The target was a STAS domain-containing protein from Pirellulaceae, possibly a single domain of it, and the binder was a nanobody of 121 residues.

Target sequence: MNLEITSSKDNVVHVAIFGKVTQDATTRDVDRIAELLGAEAYSQNVLLNLRDTEMIDSSGIGWLLVCHKKFKENGGRMICYSAPPVVANVFRLMRMDLVFDSAANAAEAEKLAGVTSQE

Starting nanobody: QVQLQESGGGLVQPGGSLRLSCAASGRLFDNDIYSWFRQAPGKEREFVAVAIYSIDNLFYADSVQGRFTVSRDDAKNTVYLQMNSLKPEDTAVYYCAIFVRISPGVYYGYWGQGTQVTVSS

In silico complex, binder last:
């Protein structure tokens, strides 16, 4: 799993996720979000672009839940978007819509974050 | 095929406790996901708790955090929801769900039929 900042403007940061979101990539020894965004990562509105995510398993779901909780505890927000069919099916099956925010695309994710887009 | 049966629901006074059981027809695996949901009459189904043992993680909805605890007994193939300090707002049908890993990243969901919890004086 690799994370990359693709856009950072105002209080909204777009982060792309590449590869498999699984136990080998989501170990608790490393806070991947804090490693990428620094100590104040969880106080920001972070929009996770899942377009290039190959798959997600129970460990990956657990990692997203840990991140979601950290954002809530620190006044920030996590929104996932553009989940490919294999990932979207896992989210639908498990009703992740009842747990954290998910959107079809970047524009919808920005609307959920409360950002007035300057398209 | 996995069959789930919830039990332990009932009528309880505010401040009381109940323990819900979810008996599975087969073994419990660490790569599976174990969840509790609830639904009050005329309302949308609500997330309560999830256990993800592959990362040793238990998550709770904000409305139940600190009051509800999920556990399991592998010898009995049973998942538990311990509910303490119950409030009228906790009145609902409670469902357990197990999301079974078929292959990496592919799951099937199995749901119980639900057990009624009523919190009323």
């Amino acid at each position: 799993m690799n994370l990359e900042i693709t856009s950072s403007k105002d209080n909204v940061v777009h982060v792309a996720i590449f590869g498999k979101v699984t136990q080998d990539a989501t170990t608790r020894d490393v806070d991947r979000i804090a490693e990428l965004l620094g100590a104040e990562a969880y106080s920001q509105n972070v929009l996770l672009n899942l377009r290039d995510t190959e798959m997600i398993d129970s460990s990956g779901i657990g990692w997203l839940l840990v991140c979601h909780k950290k954002f809530k505890e620190n006044g920030g927000r996590m929104i996932c978007y553009s989940a490919p069919p294999v990932v979207a099916n896992v989210f639908r099956l498990m009703r992740m819509d009842l747990v954290f925010d998910s959107a079809a695309n970047a524009a919808e994710a920005e609307k959920l974050a409360g950002v007035t887009s300057q398209e | 095929q996995v069959q789930l049966q919830e039990s332990g629901g009932g009528l309880v006074q505010p401040g009381g406790s109940l323990r819900l059981s979810c008996a599975a027809s087969g073994r419990l695996f660490d790569n599976d996901i174990y969840s509790w949901f609830r639904q009050a009459p005329g309302k949308e189904r609500e997330f309560v708790a999830v256990a993800i043992y592959s990362i040793d993680n238990l998550f709770y909805a904000d409305s139940v955090q600190g009051r509800f605890t999920v556990s399991r007994d592998d010898a009995k193939n049973t998942v538990y929801l311990q509910m303490n300090s119950l409030k009228p707002e906790d009145t609902a049908v409670y469902y357990c769900a197990i999301f079974v890993r078929i292959s990496p990243g592919v799951y099937y969901g199995y749901w119980g039929q639900g057990t009624q919890v009523t919190v009323s004086s």

The site was largely helical. It ran along target Ser58 to Lys72 and took in Val90 to Val99, with loop residues such as Met55 and Asp57 alongside. Numbering is sequential along each chain and follows no antibody scheme.

None of these nanobodies was made or assayed, so every structure and binding effect is a prediction. Each trial mutated the running best, which at first was the starting nanobody.

## Trial 1: I52Y

Binder Ile52, in CDR2, packed against target Ser58 and Ile61. Replacing it with tyrosine was expected to reduce affinity sharply, and no reliable binding arrangement emerged. The larger ring probably could not fit against the helix.

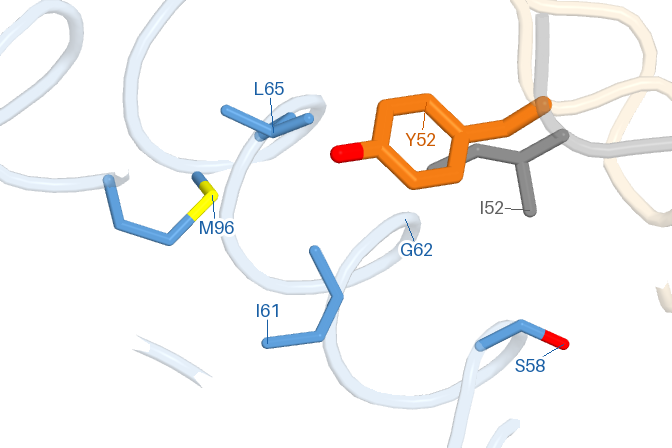
I52Y beside target Ser58, Ile61 and Leu65, with the old side chain gray, the new one orange and target residues blue. These views use one predicted model apiece and draw its polar contacts as dashes; the description keeps to bonds found in a majority of the models.

## Trial 2: I52N

The same isoleucine, lying against target Ser58 and Ile61, became asparagine. This too was expected to hurt badly, leaving the complex uncertain. Since both a bulky ring and a small amide fared poorly, the position seemed to need a compact, nonpolar side chain.

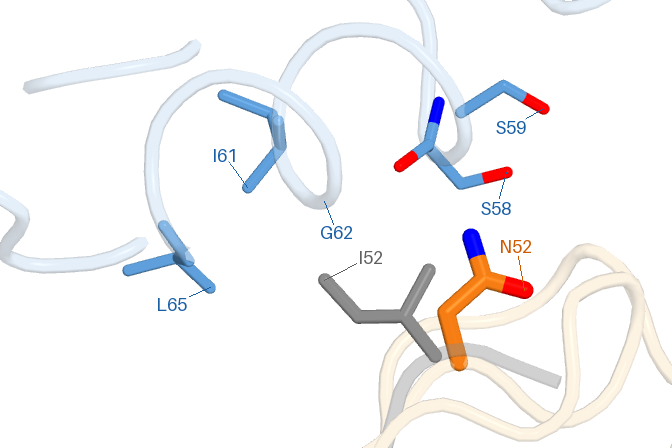
I52N, superposed on the earlier pose, near target Ser58, Ser59 and Ile61.

## Trial 3: P104D

Binder Pro104, in CDR3, only grazed target Met55. Aspartate was expected to leave affinity about the same. It made equally little contact, suggesting an exposed position where a charge could stay in water.

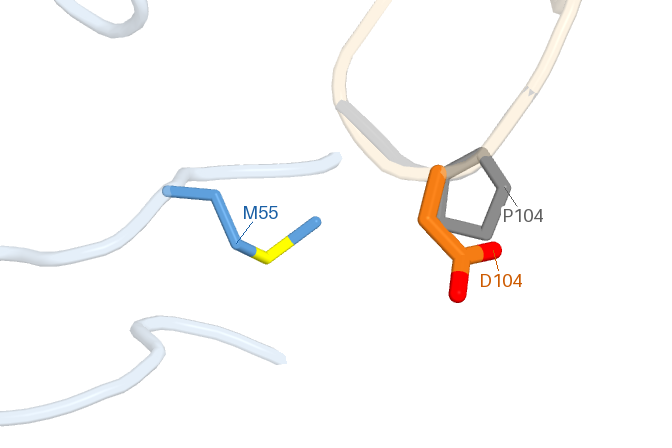
P104D next to target Met55.

## Trial 4: I33E

In CDR1, binder Ile33 rested on target Ser58 and Met94. Glutamate here was expected to hurt. Glu33 and binder Tyr107 each gained a hydrogen bond to target Ser58, but Glu33 lacked the Met94 packing, while binder Ile52 lost target Ile61 and binder Ser54 lost its bond to Ser58. The new bonds probably could not repay the cost of putting a charge in a greasy patch.

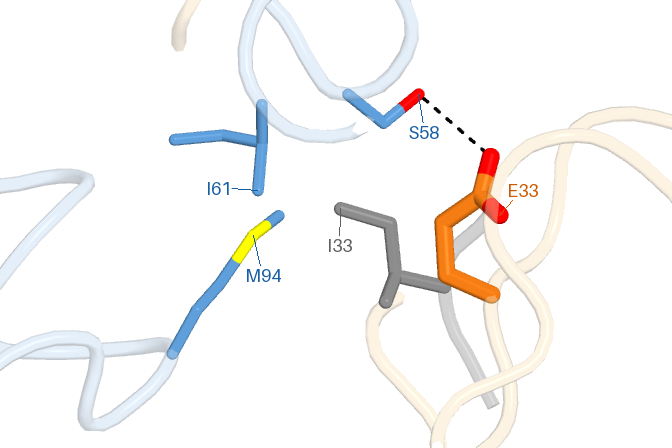
I33E with target Ser58, Ile61 and Met94.

## Trial 5: G105L

Binder Gly105, in CDR3, lightly brushed target Met55, Ile56, Asp57, Val86 and Val90. Leucine was expected to reduce affinity. It packed on Met55 and Val86, but binder Tyr107 lost target Met94, and the bond from binder Ser54 to target Ser58 disappeared. Adding a side chain may have displaced the loop.

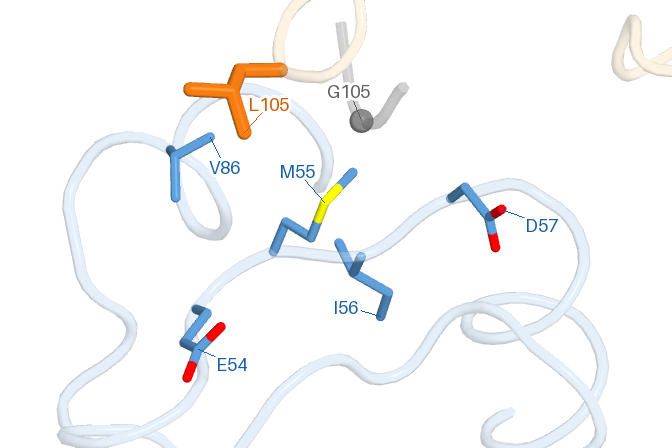
G105L among target Met55, Ile56, Asp57 and Val86.

## Trial 6: Y107H

Binder Tyr107, in CDR3, packed on target Asp57, Ser58 and Met94 and hydrogen-bonded to the Ser58 backbone. A large drop in affinity was expected with histidine, and the nanobody could not be placed reliably. The smaller, more polar ring likely covered this surface poorly.

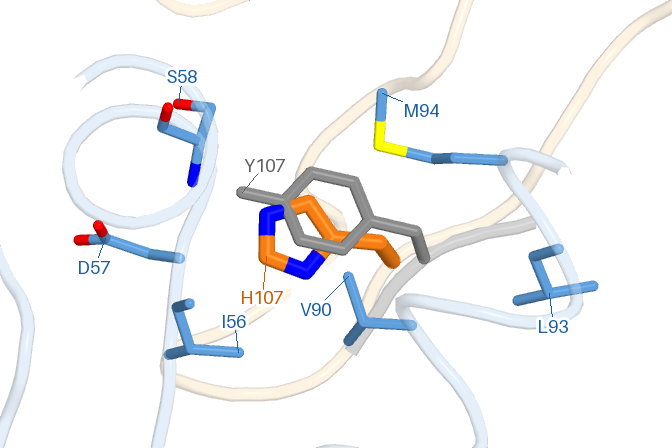
Y107H near target Asp57, Ser58, Val90 and Met94.

## Trial 7: Y107R

Arginine next replaced the tyrosine that lay across target Asp57, Ser58 and Met94. It was expected to hurt severely, again without a dependable model of the complex. Although arginine can pair with aspartate, a flexible, charged chain was probably a poor substitute for a broad ring.

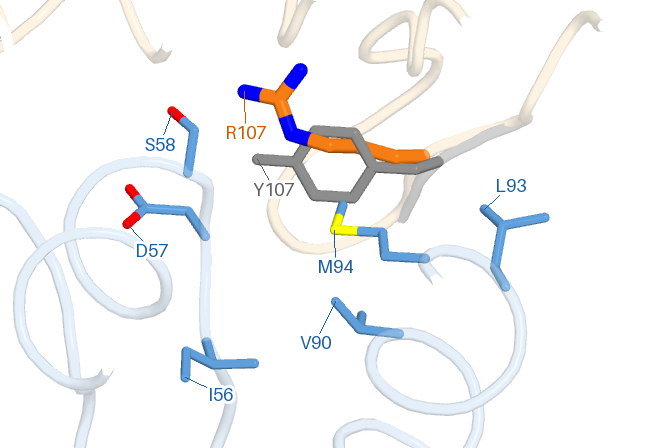
Y107R, superposed on the earlier pose, near target Asp57, Ser58 and Met94.

## Trial 8: N57H

Binder Asn57, in CDR2, made glancing contact with target Gly62 and Val66. Histidine was expected neither to help nor to hurt. It packed on target Leu65, but that contact apparently added too little to matter.

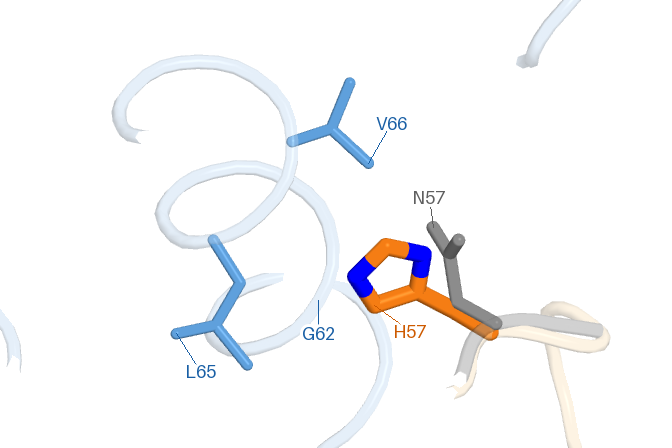
N57H beside target Gly62, Leu65 and Val66.

## Trial 9: G105W

Binder Gly105, which skimmed target Met55 and its neighbours, now became tryptophan. The mutation was expected to reduce affinity. Trp105 packed on Met55, binder Ile33 reached target Ile61, and binder Arg101 formed a salt bridge with target Asp57, while binder Ser54 lost its bond to target Ser58. These contacts did not explain the outcome well. Together with leucine, the result suggested that the loop needed glycine's small size or backbone freedom.

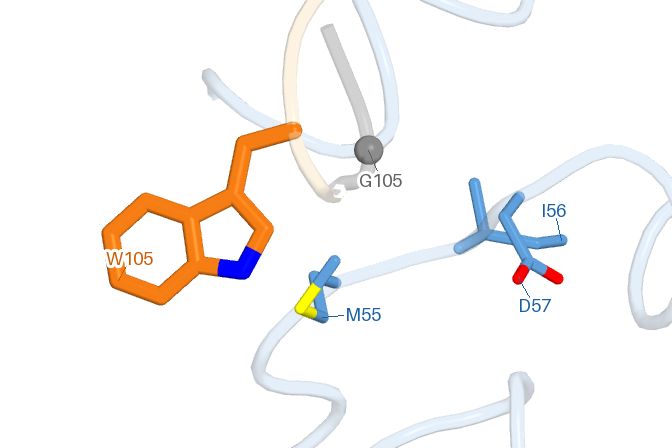
G105W against target Met55, Ile56 and Asp57.

## Trial 10: S54L

Binder Ser54, in CDR2, hydrogen-bonded to target Ser58 and Ser59. With leucine, expected affinity was essentially unchanged. Leu54 made neither bond and hardly reached Ser59. Hydrogen bonds exposed to water often contribute little, and losing the Ser58 bond was probably not what had harmed earlier variants.

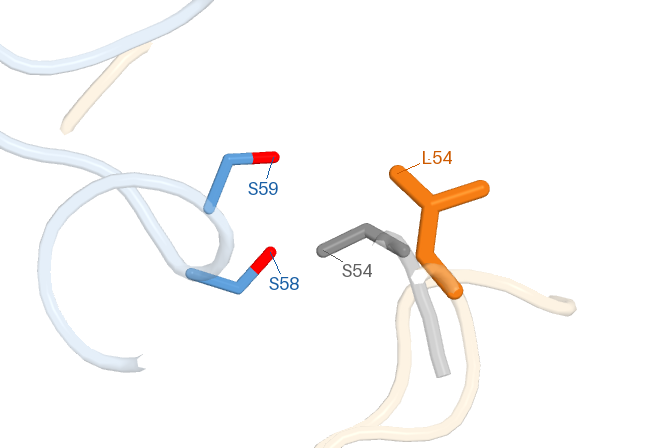
S54L near target Ser58 and Ser59.

## Trial 11: F99S

Binder Phe99, in CDR3, sat against target Leu93 and Met94. Shrinking it to serine was expected to hurt. Ser99 scarcely reached either residue, and binder Tyr107 also lost Met94. The ring likely both covered this hydrophobic patch and supported its neighbour.

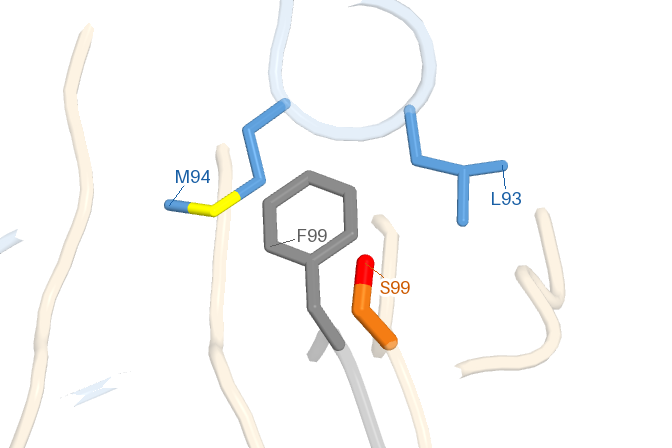
F99S facing target Leu93 and Met94.

## Trial 12: P104V

Valine took the place of binder Pro104, at the edge of target Met55. No real change in affinity was expected. Val104 packed on Met55, and binder Ile55 gained a backbone hydrogen bond to target Arg28. With aspartate also tolerated, this position seemed peripheral.

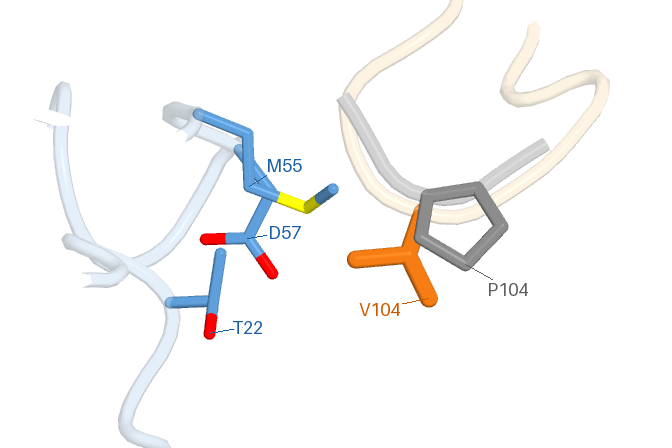
P104V with target Thr22, Met55 and Asp57.

## Trial 13: F59L

Binder Phe59, in CDR2, packed on target Leu65 and Lys69. Leucine was expected to have little effect on affinity. It kept both contacts, suggesting that nonpolar bulk sufficed without a ring. Binder Ile33 and Val50 gained packing on target Ile61 and Leu65, respectively, and binder Ser54 lost its bond to target Ser58.

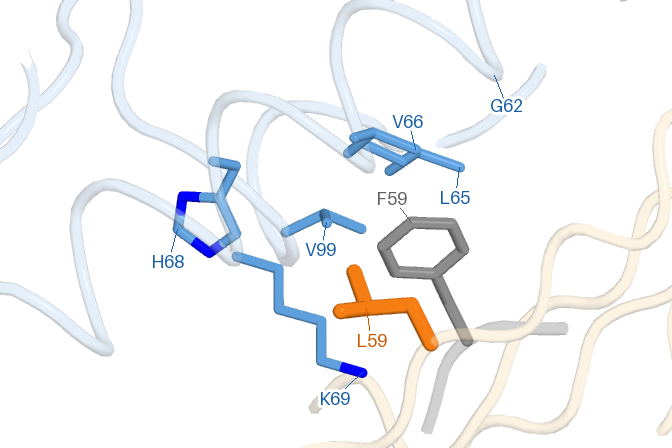
F59L alongside target Leu65, His68 and Lys69.

## Trial 14: G109K

Binder Gly109, in CDR3, just brushed target Leu93. Lysine was expected to reduce affinity greatly, and no convincing complex was modelled. There may have been no room for a side chain.

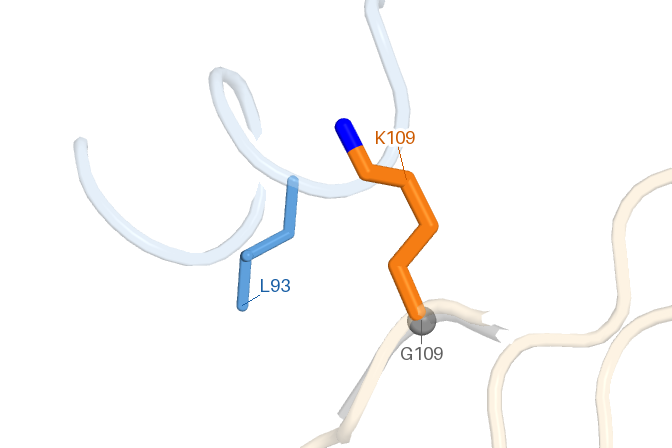
G109K near target Leu93.

## Trial 15: R101E

Binder Arg101, in CDR3, had no consistent contact with the target. Reversing its charge with glutamate was expected to enhance affinity, and R101E entered the running best, until then unchanged. Binder Arg45 gained packing on target Leu98, and binder Phe59 on target Gly62. Glu101 itself lay near target Asp57, where like charges should repel, so its own contacts did not explain the gain.

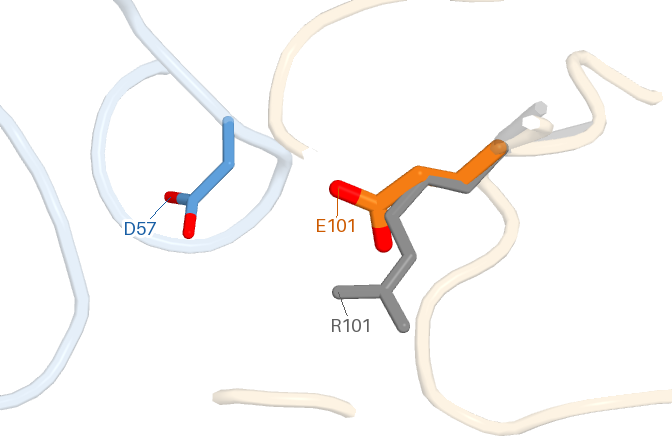
R101E near target Asp57.

## Trial 16: G109I

With R101E in place, isoleucine replaced binder Gly109 at its faint contact with target Leu93. This was expected to hurt heavily and gave no trustworthy binding arrangement. Charged and nonpolar replacements had now fared alike, pointing to tight space or a backbone shape that needed glycine.

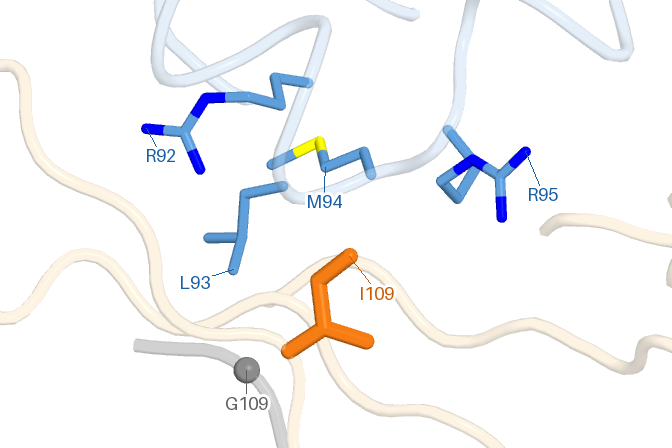
G109I, superposed on the earlier pose, near target Arg92, Leu93 and Met94.

## Trial 17: Y107F

In the running best, binder Tyr107 packed on target Asp57, Val90 and Met94 and hydrogen-bonded to the Ser58 backbone. Removing its hydroxyl was expected to help, and Y107F was carried forward. Phe107 packed on all four residues. Binder Glu101 now bonded to the target's Ser58 backbone, and binder Asn57 to its Gly62 backbone. Binder Phe59 traded Gly62 for target Lys69, and binder Ser54 lost its Ser58 bond. Given the histidine and arginine results, the hydrophobic ring was probably what mattered, and dropping the hydroxyl may have freed Ser58 for Glu101.

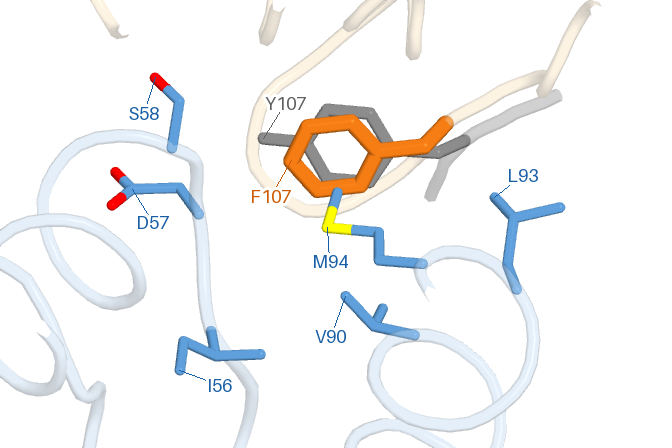
Y107F among target Asp57, Ser58, Val90 and Met94.

## What the target wanted

The best design overall combined R101E and Y107F. Its interface was modelled with confidence, and it was expected to bind far better than the starting nanobody.

Final nanobody: QVQLQESGGGLVQPGGSLRLSCAASGRLFDNDIYSWFRQAPGKEREFVAVAIYSIDNLFYADSVQGRFTVSRDDAKNTVYLQMNSLKPEDTAVYYCAIFVEISPGVFYGYWGQGTQVTVSS

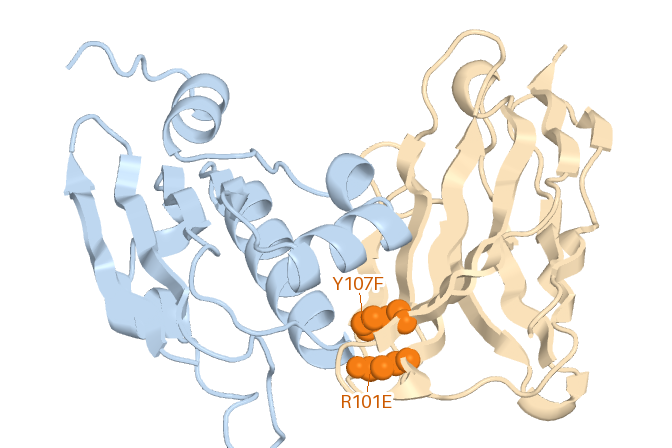
The final complex, with the target pale blue, the binder pale orange and the side chains of R101E and Y107F as orange spheres.

The predictions favored a hydrophobic core: binder Ile33 and Ile52 against target Ile61, with Ile33, Phe99 and Phe107 covering target Met94. Binder positions 33 and 52 suited compact aliphatic side chains, 99 a large nonpolar one, and 107 phenylalanine. Either phenylalanine or leucine served at 59, against target Leu65 and Lys69. Glutamate was preferred to arginine at 101 and ended up hydrogen-bonded to target Ser58.

The binder's framework also contributed, with Phe37 and Phe47 on target Leu98 and Asp62 paired with target Lys72, although no trial tested these positions.

The predictions argued against polar or charged replacements in the core, extra bulk at binder position 52, and side chains at binder Gly105 or Gly109. Binder positions 54, 57 and 104 tolerated the mutations tried but offered no expected gain in affinity.